Client: My target is an acyl-coenzyme A thioesterase PaaI-like protein from Acetobacteraceae.

Its sequence is: MTVIPQSAEDALPPPPGFVPLPETLASSYNLAGGGFLVAQEAGALIGGFRVTAACCNRAGFCHGGKLATVCDVFLALAVVFREDLRDDFLPTVSLTMDFMAPVARGAWAELQADTLRITRSLVFAQGLVTVDGIPAARASAVYHRTPPARDSTHSMGAALRAIL

My starting nanobody is: QVQLVESGGGMVQPGGSLRLSCAASGFTIKDYPSSWVRRAPGKGPEWVSTIMPGDGDTSYADSVKGRFTISRDNAKNTLYLQMNSLKPEDTALYYCATLVDEGGLLIWHWGQGTQVTVSS

Where does it sit on the target?

Consultant: It is modelled against the proline-rich N-terminal stretch, which is mostly loop, with target A8 in a helix. All three CDRs and some framework residues take part, mainly through packing. Numbering is sequential along each chain rather than by an antibody scheme. Every structure and binding effect here is computed, not measured.

Client: What does D to E at position 31, in CDR1, do?

Consultant: Predicted binding is essentially unchanged, so the starting design remains the baseline, the best design so far. Either side chain only grazes target I4. A longer acid with the same charge seems to offer little at this edge.

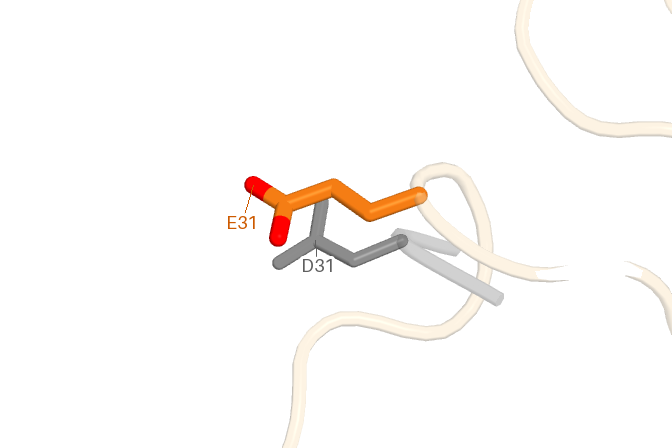
D to E at position 31, with the old side chain gray and the new one orange; target residues, blue in other close-ups, are too distant to be drawn. Here and below, any dashes link polar atoms that lie close in one sampled model; some don't hold up in repeat predictions, and the text doesn't count them.

Client: What about S to F at position 35, also in CDR1?

Consultant: That is a predicted loss, and the baseline stands. The serine rests against target P13, whereas the phenylalanine variant cannot be placed reliably. An aromatic ring can pair well with proline, but probably lacks room here.

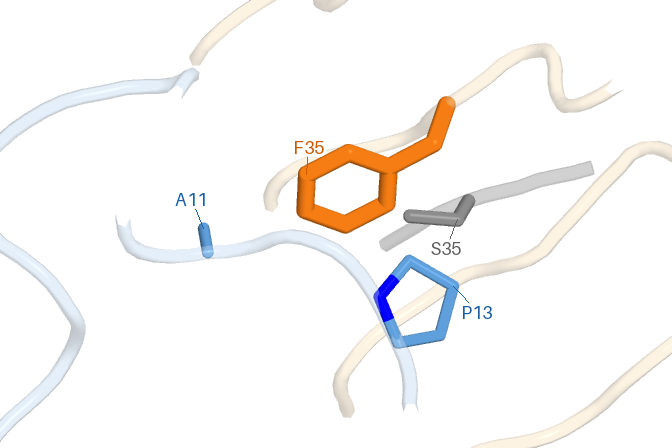
S to F at position 35, with target A11 and P13.

Client: And S to Q at position 35?

Consultant: It is predicted to weaken binding, so serine stays. Its fit against target P13 again gives way to an uncertain arrangement. Glutamine is polar like serine but longer, which points to size as the likely problem.

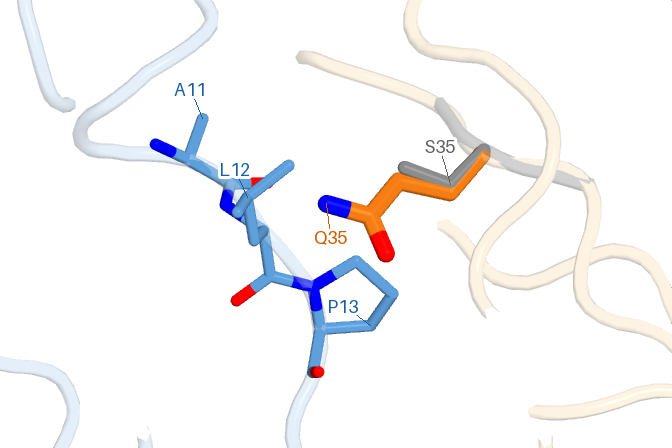
S to Q at position 35, overlaid on the baseline pose, with target A11, L12 and P13.

Client: How does G to D at position 104, in CDR3, fare?

Consultant: It is predicted to stabilize the complex and becomes the baseline. The glycine makes a backbone hydrogen bond to target T2, while the aspartate has no consistent target partner. Nearby, binder L106 gains packing against target V3. Replacing a flexible glycine may favor a useful loop shape, though the contacts alone do not establish that.

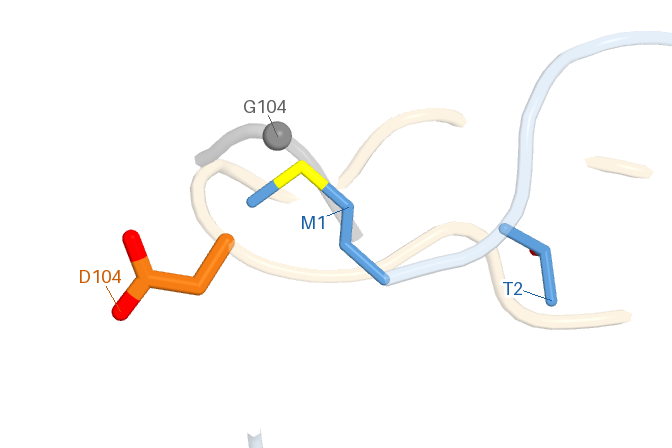
G to D at position 104, with target M1 and T2.

Client: In the same loop, what comes of L to P at position 106?

Consultant: The substitution is computed to be neutral and is not kept. Leucine lies against target T2, V3 and I4. Proline keeps T2 and I4 but loses V3, while binder L99 picks up target I4, so the changes may offset each other.

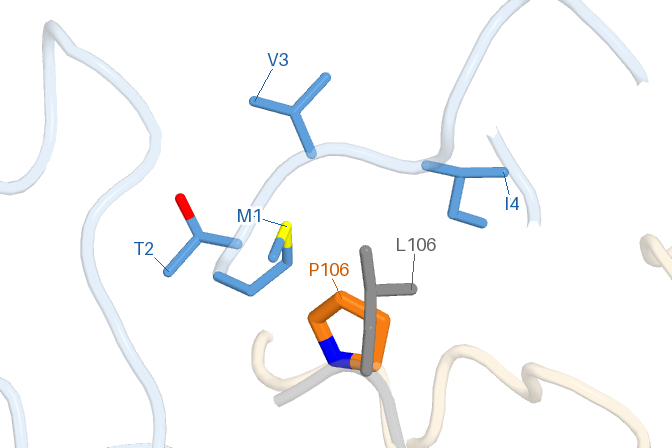
L to P at position 106, with target M1, T2, V3 and I4.

Client: What about A to D at position 97, at the base of CDR3?

Consultant: That brings a large predicted loss, and alanine stays. In the baseline its methyl group meets target P13; with aspartate, no dependable binding mode emerges. Burying a larger, charged group beside a nonpolar ring probably costs both space and hydration.

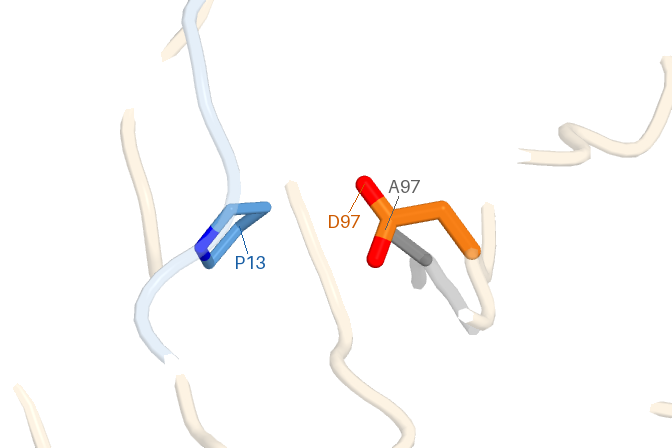
A to D at position 97, with target P13.

Client: How does S to L at position 35 compare on this baseline?

Consultant: It is far inferior by the score and is dropped. Here the serine both touches target P13 and hydrogen-bonds to the backbone of target A11. Leucine's side chain cannot make that bond, and the variant's placement is unresolved. Aromatic, polar and aliphatic replacements all lose, so their shared bulk is the likeliest cause.

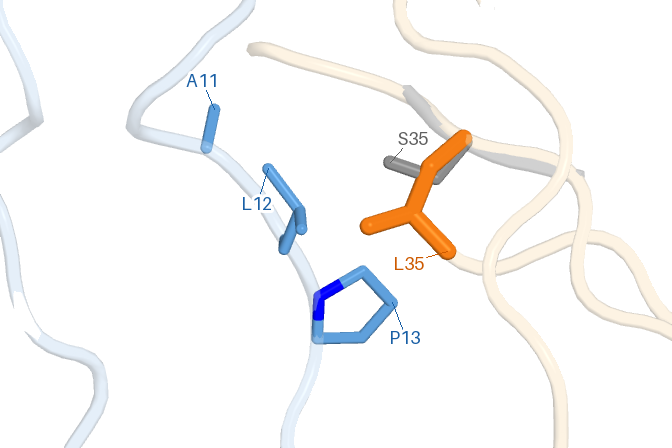
S to L at position 35, overlaid on the baseline pose, with target A11, L12 and P13.

Client: In CDR2, what does D to V at position 57 do?

Consultant: There is no clear predicted gain or loss, so the baseline holds. The aspartate hydrogen-bonds to the backbone of target A8, while valine finds no lasting contact. Binder S35 also loses its bond to target A11, and binder V37 and T50 lose their packing on target P13 and A8, respectively. The contacts do not explain why this costs so little.

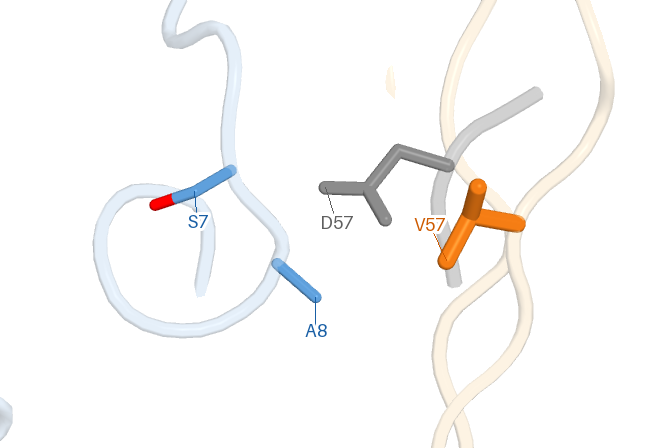
D to V at position 57, with target S7 and A8.

Client: And S to N at position 59, further along CDR2?

Consultant: It is about level by the score and is not carried forward. Both residues lie against target A8, and the larger amide adds no new target contact.

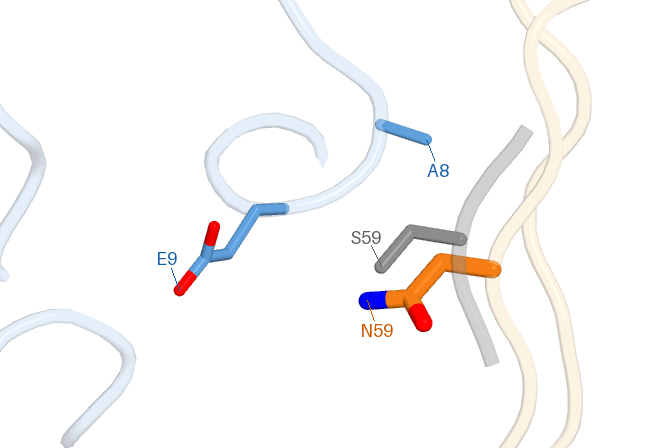
S to N at position 59, with target A8 and E9.

Client: What about S to P at position 59?

Consultant: This is computed to be favorable, and it joins D104 in the baseline. Proline meets target A8 just as serine does. Its rigid, nonpolar ring may suit the alanine methyl better than serine or asparagine can. That is only an inference, especially as binder S35 and T50 lose hydrogen bonds to the target A11 backbone, and binder V37 loses contact with target P13.

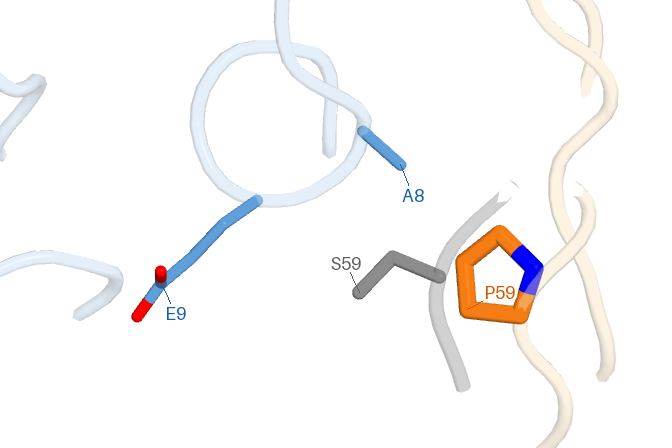
S to P at position 59, with target A8 and E9.

Client: Back in CDR3, how does L to F at position 99 do?

Consultant: It is predicted to destabilize the complex severely, so leucine stays. The leucine nestles against target P5, but the phenylalanine variant has no trustworthy docked position. Both are hydrophobic, which suggests that the larger, flat ring is a poor fit for the space.

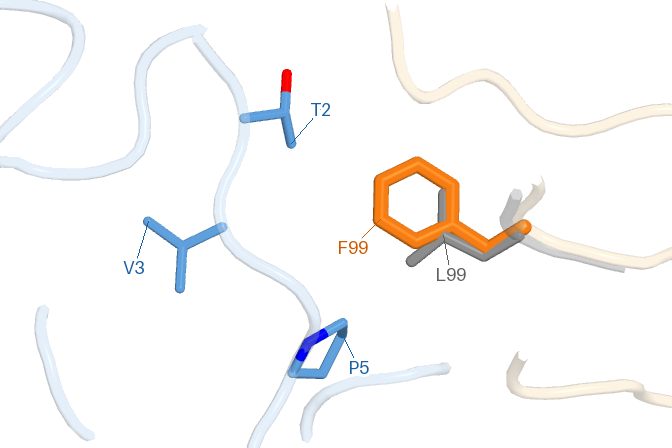
L to F at position 99, with target T2, V3 and P5.

Client: What happens with L to P at position 106 on the current baseline?

Consultant: In this trial it is predicted to weaken binding greatly and is rejected. Leucine here touches target T2, and proline touches T2 and I4. Binder L99 also gains target I4, and binder D104 gains target M1, so the contacts do not account for the loss. The baseline differs from that of the earlier, neutral trial only by P59, suggesting that a substitution's effect can depend on another loop.

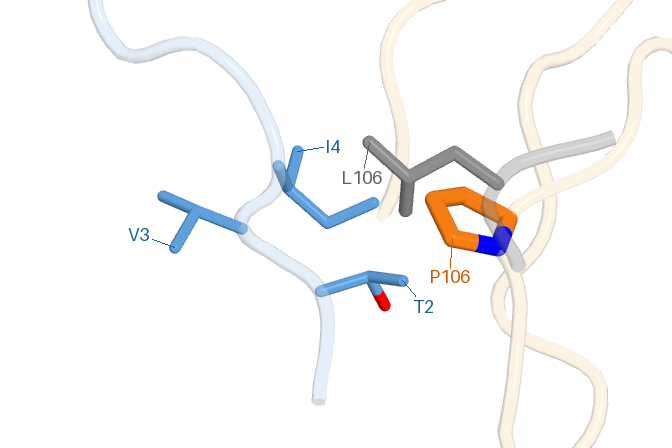
L to P at position 106, with target T2, V3 and I4.

Client: And next door, L to I at position 105?

Consultant: Computed binding stays about the same, and leucine is retained. Either isomer sits against target P20, so this hydrophobic contact appears indifferent to where the side chain branches.

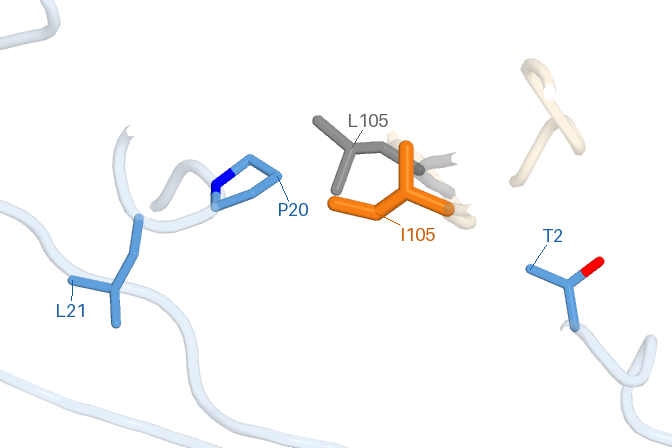
L to I at position 105, with target T2, P20 and L21.

Client: What does I to R at position 107, also in CDR3, do?

Consultant: It is predicted to strengthen binding and enters the baseline. Isoleucine only brushes target P20 in the preceding design, whereas arginine packs against it. No salt bridge to the target appears, so the benefit plausibly comes from the long side chain reaching the proline ring while its charged tip stays in water.

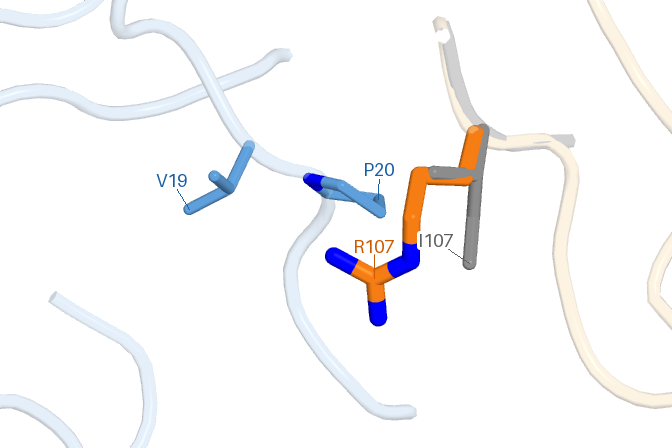
I to R at position 107, with target V19 and P20.

Client: How about its neighbor, W to V at position 108?

Consultant: That is computed to be highly unfavorable, and tryptophan stays. Its broad ring spans target A11, L12, P13 and P14. With valine, the prediction no longer settles on a convincing complex, probably because so small a side chain cannot cover that stretch.

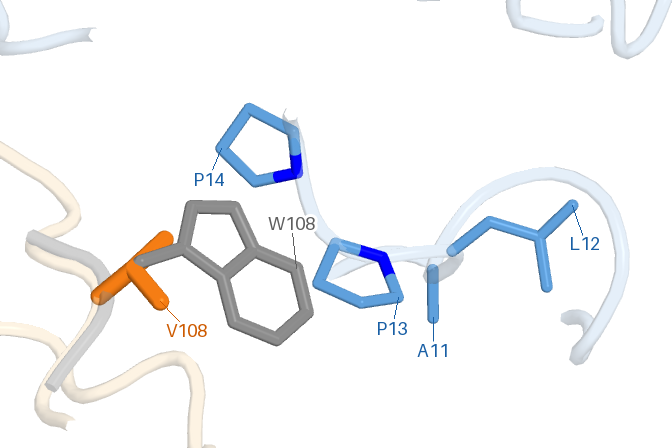
W to V at position 108, with target A11, L12, P13 and P14.

Client: Which design is best overall?

Consultant: The one combining G to D at position 104, S to P at position 59 and I to R at position 107. It is far superior to the start by the score, and its interface is predicted with confidence.

Its sequence is: QVQLVESGGGMVQPGGSLRLSCAASGFTIKDYPSSWVRRAPGKGPEWVSTIMPGDGDTPYADSVKGRFTISRDNAKNTLYLQMNSLKPEDTALYYCATLVDEGDLLRWHWGQGTQVTVSS

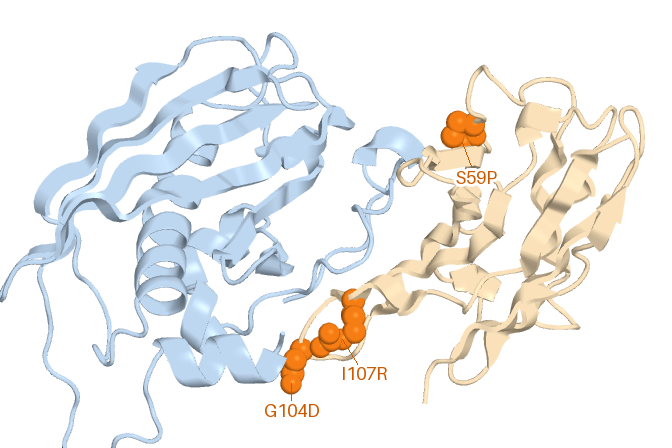
The whole final complex, with the target pale blue, the binder pale orange and the side chains that differ from the start as orange spheres.

Client: So what does this target want from a binder?

Consultant: The predictions favor closely fitted, mostly nonpolar packing along its N-terminal stretch. On the binder, that means a broad aromatic at 108 over target A11 to P14, leucine at 99 against target P5, and small, uncharged residues at 35 and 97 near target P13. They also favor proline at 59 against target A8, leucine or isoleucine at 105 and arginine at 107 against target P20, and aspartate over glycine at 104, perhaps for loop shape.

Other modelled contacts go untested by substitution. Binder Y32 and P33 meet target I4, binder M52 covers target Q6 to A8 and A11, and binder D101 hydrogen-bonds to target T2. The binder's framework tryptophans, W47 and W110, both reach target P13.

The predictions argue against bulk at binder position 35, an acid at 97, phenylalanine at 99 and a small side chain at 108. They also favor keeping leucine at 106, where proline is neutral in one baseline but very costly once P59 is present.